# Mutating a nanobody against cold shock protein ScoF

The target is the bacterial cold shock protein ScoF: MAEGRIKKLTDKGFGFIDTGRGADMFFHMSNLEGVRFDDLREGQQVSYNPGRGPKGERAENVRPI

The starting nanobody, numbered sequentially along its chain, is: EVQLQASGGGLVQPGGSLRLSCAASGITSSIAVVSWYRQAPGKQREVVATILTDGIIDYQDSVEGRFTISRDMAKNTVYLQMNSLKPEDTAVYFCNADRVYGGYREYWGQGTQVTVSS

The predicted pose of the binder on its target:
């Protein structure tokens, strides 16, 4: 489990988490837990798991903290 | 480095159907999201449908059940099948792509006009 801050939110139901490690982490609202996408704000602190599927580059289990 | 070509617009009667195509060329391997937007005269551009590379799809409420977004990976082409068209669907339709790896970048295609009128 990792932590970061929401850096960017789009009108298409996805955004990016600033991981503090130079590369932003993509997430889609289908992997958002505990809050609606519309209620997120840039700067919101979140926890997440780095994705391991065929793509390997998507945040999973994204939760506000 | 990515170019998008939208096509398939036209004039159709209410209740009719059209199929839009968005062909992608260039360096497309990092494109993760493709969307259709529309803009009616005097209105703000709005997202209509979105498809992710893993097949997750989302629709604007006003078109859900009437429009279907789909993808042909071999042709690098995304389609919007528009059924049961209404006059309020009249707009210029644009395809849009998002690169999410190696830095976020958004790409827009030229619009294609859809007119629903008797």

All structures and binding effects described here are computed predictions rather than measurements.

## 1. V100→N

Binder V100, in CDR3, rests against target F16 and F26. With V100→N, the candidate likely ranks far below its parent, the starting design, as a binder. No reliable bound structure emerges, but a polar amide is plausibly a poor partner for these aromatic rings. V100 stays.

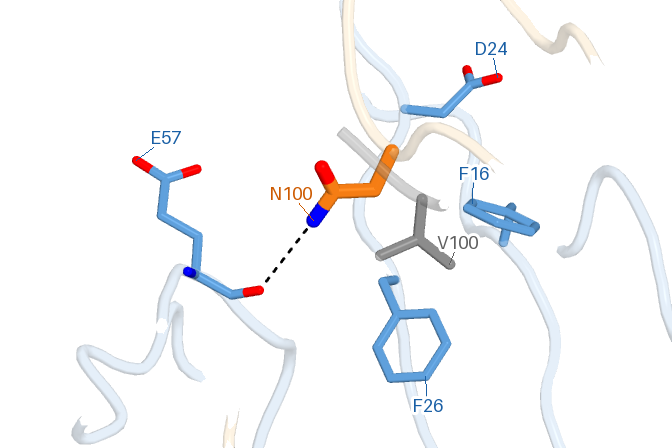
V100→N near target F16, D24, F26 and E57, with the old side chain gray, the new one orange and target residues blue. Here and below, any dashes link polar atoms that lie close in one sampled model; the description keeps to bonds found in a majority of the models.

## 2. A32→D/N96→E

Binder A32, in CDR1, has no steady target contact, while N96, in CDR3, hydrogen-bonds to target K12. Together, these mutations greatly increase predicted affinity, and the candidate becomes the parent.

D32 forms a salt bridge with target K55, and E96 both packs against and salt-bridges target K12. Elsewhere in the binder, the I31 backbone gains a hydrogen bond to K55, while S35 and Y104 gain contacts with K12. Engaging both lysines probably helps, though neither mutation can be credited alone.

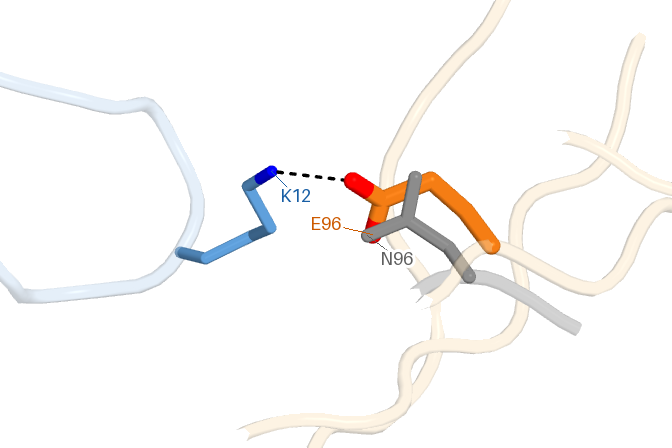
N96→E beside target K12.

## 3. S35→N/D98→N

Binder S35, in CDR1, touches target K12. D98, in CDR3, salt-bridges that lysine and packs against it and target F14. The prediction for this pair is weakened binding, so the parent stands.

Both asparagines keep the packing, but the salt bridge becomes a hydrogen bond. Binder I31 also loses its bond to target K55, while Y101 reaches target P54. The lost charge may be responsible, as may the extra bulk at position 35.

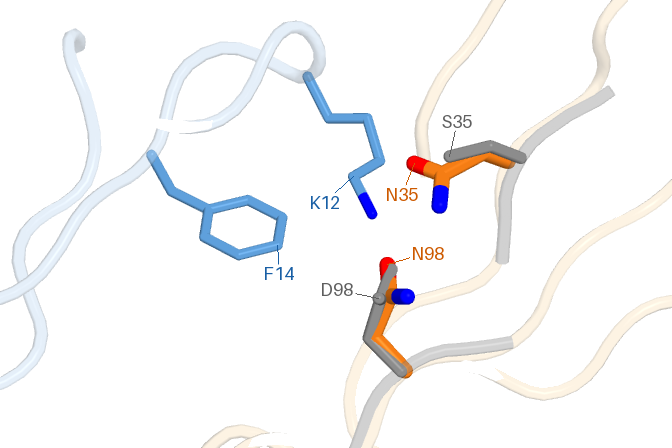
S35→N/D98→N with target K12 and F14.

## 4. S30→R/L52→S

Binder S30, in CDR1, only grazes target K55, and L52, in CDR2, leans on target H28. If both mutations are applied, binding is expected to fall sharply, so neither is kept.

R30 still just grazes K55, S52 makes no steady contact, and binder D58 leaves target M29. Serine is probably too small to replace leucine against the histidine ring, although an arginine near a lysine could also hurt.

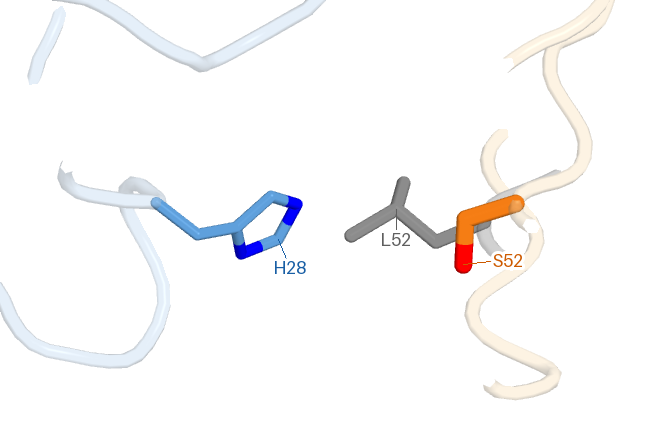
L52→S beside target H28.

## 5. I31→E

Binder I31, in CDR1, hydrogen-bonds to target K55 through its backbone. Swap in glutamate and the nanobody ends up a much weaker binder in the model, so I31 stays. The candidate cannot be placed confidently on the target. A backbone contact does not explain this sensitivity; perhaps isoleucine supports the shape of the loop.

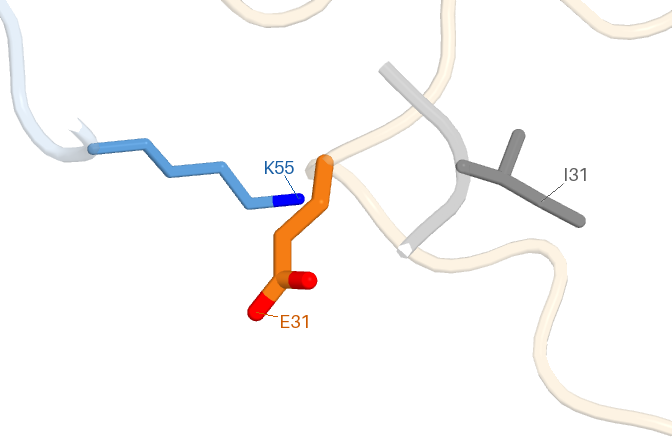
I31→E laid onto the parent's pose, with target K55.

## 6. S35→M/D98→S

Binder S35 and D98 both lie against target K12, with D98 adding a salt bridge and touching target F14. With these mutations, the binder is predicted to hold the target far less firmly, and the parent is retained. The bound geometry is uncertain, but removing an acid and adding bulk beside K12 are again plausible causes.

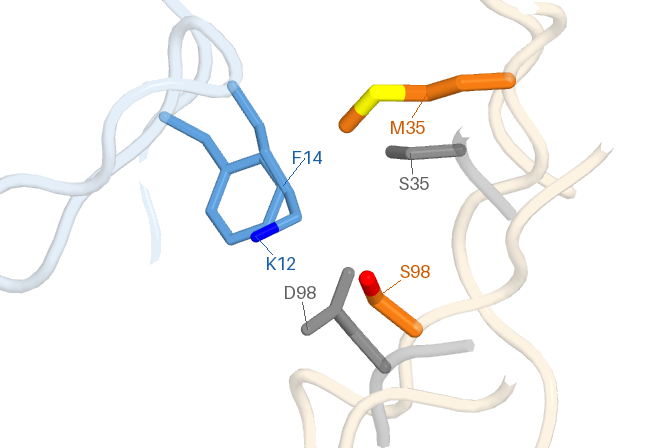
S35→M/D98→S with target K12 and F14.

## 7. Y101→W

Binder Y101, in CDR3, lies against target K55 and G56 and hydrogen-bonds to the E57 backbone. With Y101→W, the candidate likely ranks above the parent as a binder, and replaces it.

W101 preserves those contacts and adds target F26 and P54, while binder T53 also meets P54. The larger indole ring seems to cover more nonpolar surface while still offering a hydrogen bond donor.

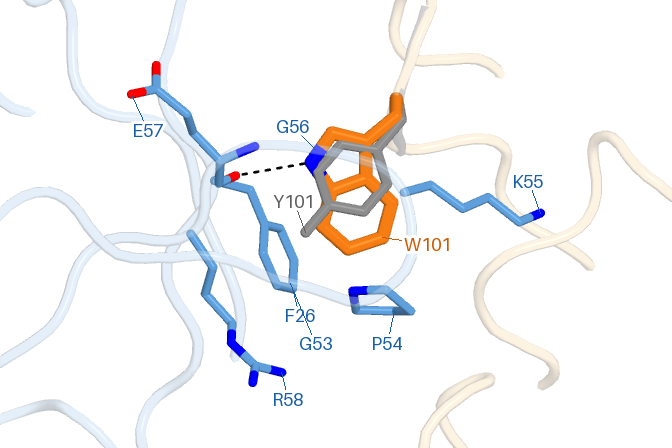
Y101→W with target F26 and the stretch from G53 to R58.

## 8. T50→L/L52→V

In CDR2, binder T50 brushes target K12 and L52 rests on target H28. The paired change greatly decreases computed affinity and is dropped.

L50 only skims K12 and H28, and V52 has no steady contact. Binder V47, D54 and I56 gain packing, while S35 and T53 lose it. Valine may be too short to reach H28, or the larger residue at 50 may shift the fit.

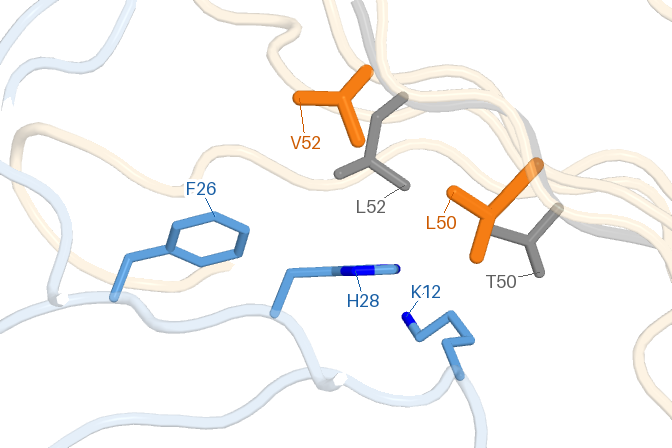
T50→L/L52→V with target K12, F26 and H28.

## 9. S29→I/I31→N

Binder S29 and I31, in CDR1, each make a backbone hydrogen bond to target K55. Here the prediction is much weaker binding, leaving the parent in place. No dependable pose is found. As with I31→E, a polar residue at 31 might unsettle the loop, but S29→I could contribute too.

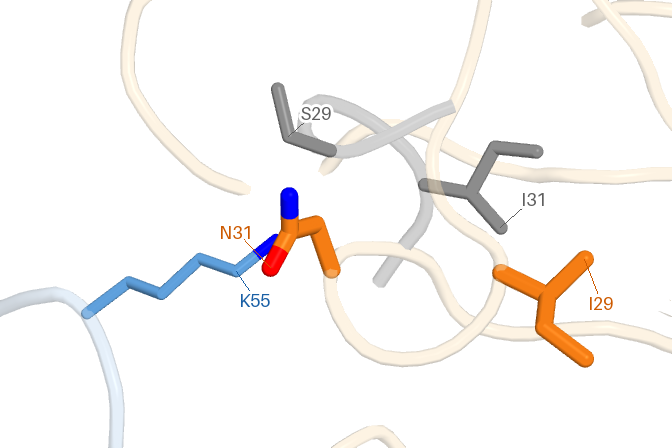
S29→I/I31→N laid onto the parent's pose, with target K55.

## 10. S35→D

Binder S35 sits against target K12. If it becomes aspartate, predicted binding drops steeply, so serine stays.

D35 still touches K12 but forms no salt bridge, and binder D54 gains contact with target P54. These contacts do not explain the loss. The site may be too tight for larger residues, and another acid may be unwelcome where binder E96, D98 and E106 already surround the lysine.

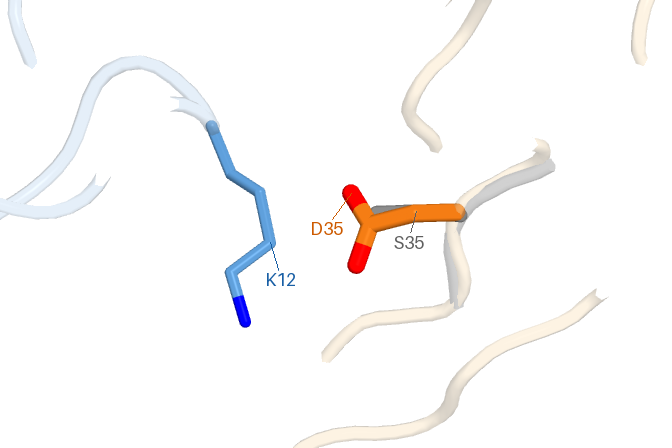
S35→D beside target K12.

## 11. L52→P/E106→D

Binder L52 contacts target H28, and E106, in CDR3, salt-bridges target K12. Swapping in this pair gives a far weaker predicted binder, which is set aside.

Neither new residue holds a steady contact. Binder S35 and D98 also stop packing against K12, and D58 leaves target M29. Aspartate probably lacks glutamate's reach, and proline may distort CDR2.

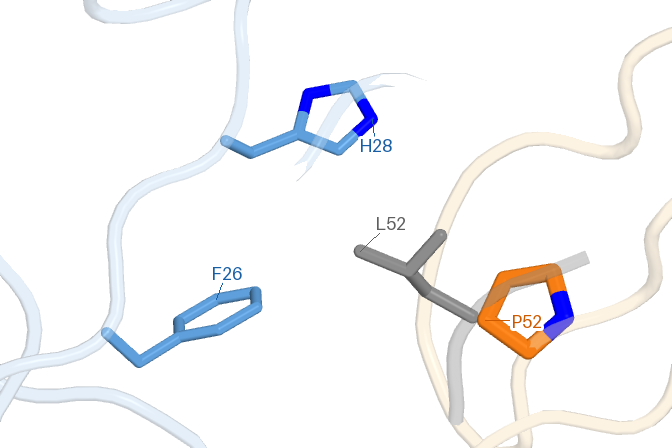
L52→P with target F26 and H28.

## 12. D98→Y

Binder D98 packs against target K12 and F14 and pairs with the lysine's charge. With tyrosine there, the binder is expected to grip the target much less firmly, so D98 remains.

Y98 keeps the packing but not the salt bridge. Binder E96 loses its packing with K12, Y104 its hydrogen bond to K12, and Y37 its packing with target D11. Consistent with the asparagine and serine candidates, this position appears to need a compact acid.

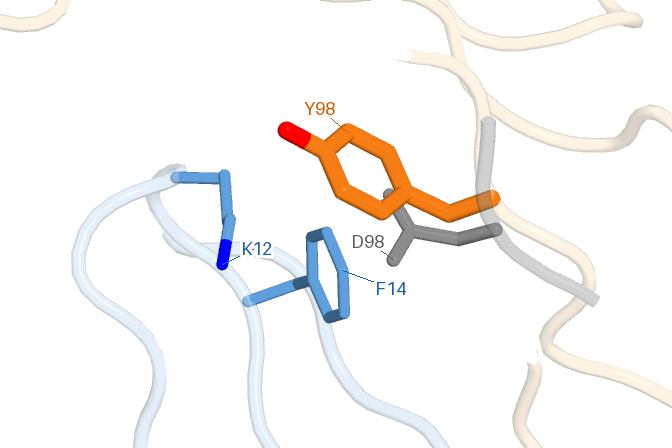
D98→Y with target K12 and F14.

## 13. S30→R/W101→A

Binder S30 scarcely reaches target K55, whereas W101 covers target F26, P54, K55 and G56 and bonds to the E57 backbone. With both mutations, the candidate likely ranks far below the parent and is discarded.

R30 remains marginal, A101 has no steady contact, and binder T53 leaves P54. Losing the ring is the likeliest cause, although S30→R is not tested alone.

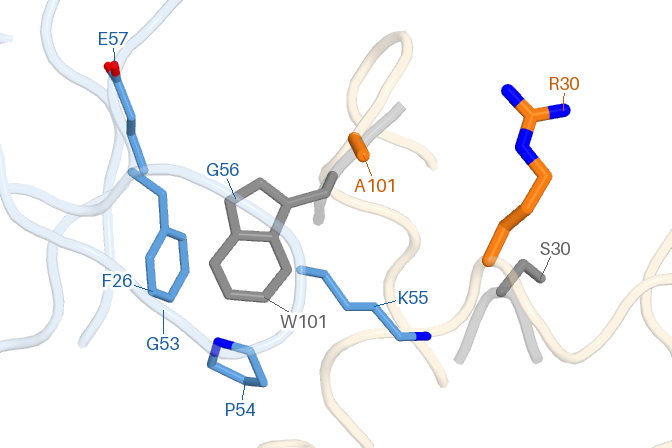
S30→R/W101→A with target F26 and the stretch from G53 to E57.

## 14. D54→W/D58→T

In CDR2, binder D54 salt-bridges target R58, and binder D58 touches target M29. Changing both increases modelled affinity, and this candidate becomes the parent.

W54 packs against target F26 and P54, while T58 has no steady contact. Binder I56 gains target H28 and W101 gains target G53, though T53 leaves P54. The added packing may outweigh the lost salt bridge, but the two mutations' effects cannot be separated.

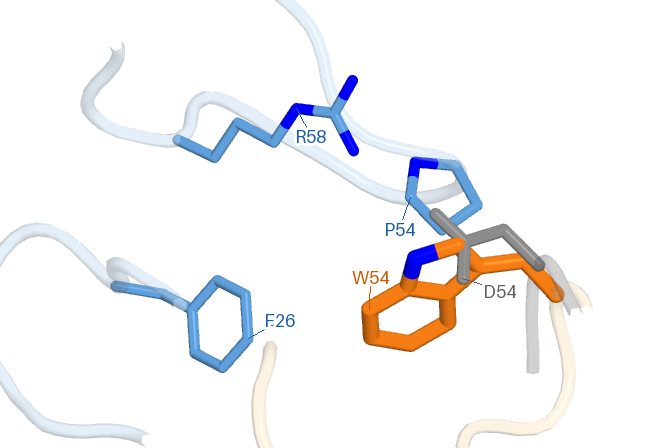
D54→W with target F26, P54 and R58.

## 15. E96→Q

Binder E96 lies along target K12 and salt-bridges it. The prediction for E96→Q is essentially unchanged binding, so the parent keeps glutamate. Q96 retains the packing and makes a hydrogen bond instead, suggesting that reach and polarity matter more here than charge.

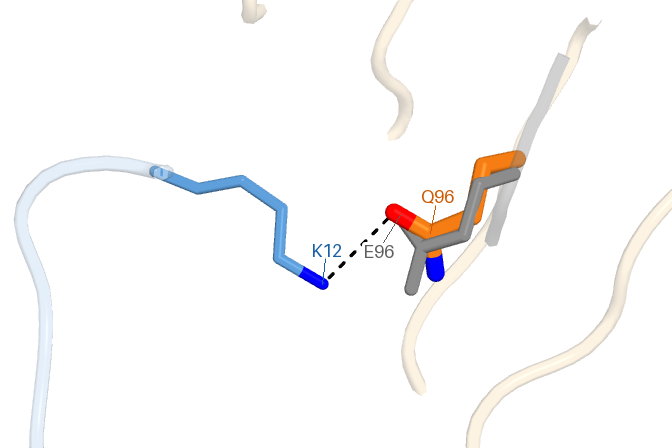
E96→Q beside target K12.

## 16. D32→L/L52→H

Binder D32 packs against and salt-bridges target K55, while L52 meets target H28. If both are mutated, binding is expected to decline greatly, and the parent stands. The complex cannot be modelled confidently. Leucine cannot pair with the lysine's charge and histidine is more polar than L52, so either mutation could be at fault.

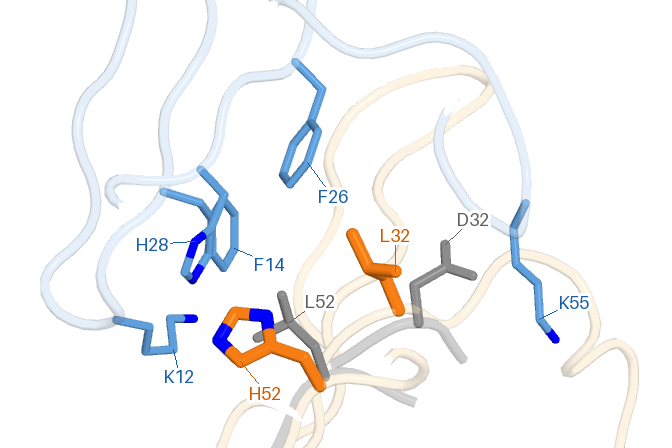
D32→L/L52→H with target K12, F14, F26, H28 and K55.

## The final design and what the predictions favor

The best design carries A32→D/D54→W/D58→T/N96→E/Y101→W and is predicted to bind far better than the start, with a confidently modelled interface.

Its sequence is: EVQLQASGGGLVQPGGSLRLSCAASGITSSIDVVSWYRQAPGKQREVVATILTWGIITYQDSVEGRFTISRDMAKNTVYLQMNSLKPEDTAVYFCEADRVWGGYREYWGQGTQVTVSS

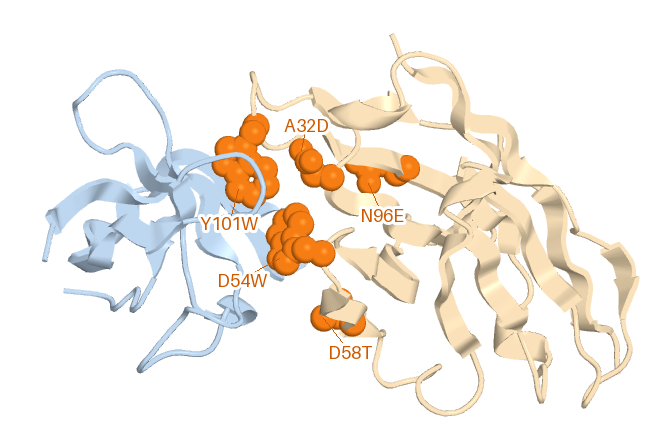
The final complex, with the target pale blue, the binder pale orange and side chains that differ from the start as orange spheres.

The predictions favor a binder that surrounds target K12 with well-placed acidic and polar side chains: aspartate at binder position 98, glutamate or glutamine at 96, and probably the full length of glutamate at 106. Binder Y37 and Y104 add contacts there, while position 35 does best as a small, neutral serine. Target K55 appears to suit an acid at binder position 32, in a loop that retains I31.

The target's aromatic face favors hydrophobic partners: binder V33 and Y104 on F14, V100 on F16 and F26, and L52 and I56 on H28. Target F26 and P54 favor large rings, with direct support for binder W101 and support for W54 only alongside T58.

The predictions argue against polar replacements at binder positions 31 and 100, an added acid at 35, and removing the acid at 98. On the evidence of paired mutations, they also discourage shrinking W101 or replacing L52.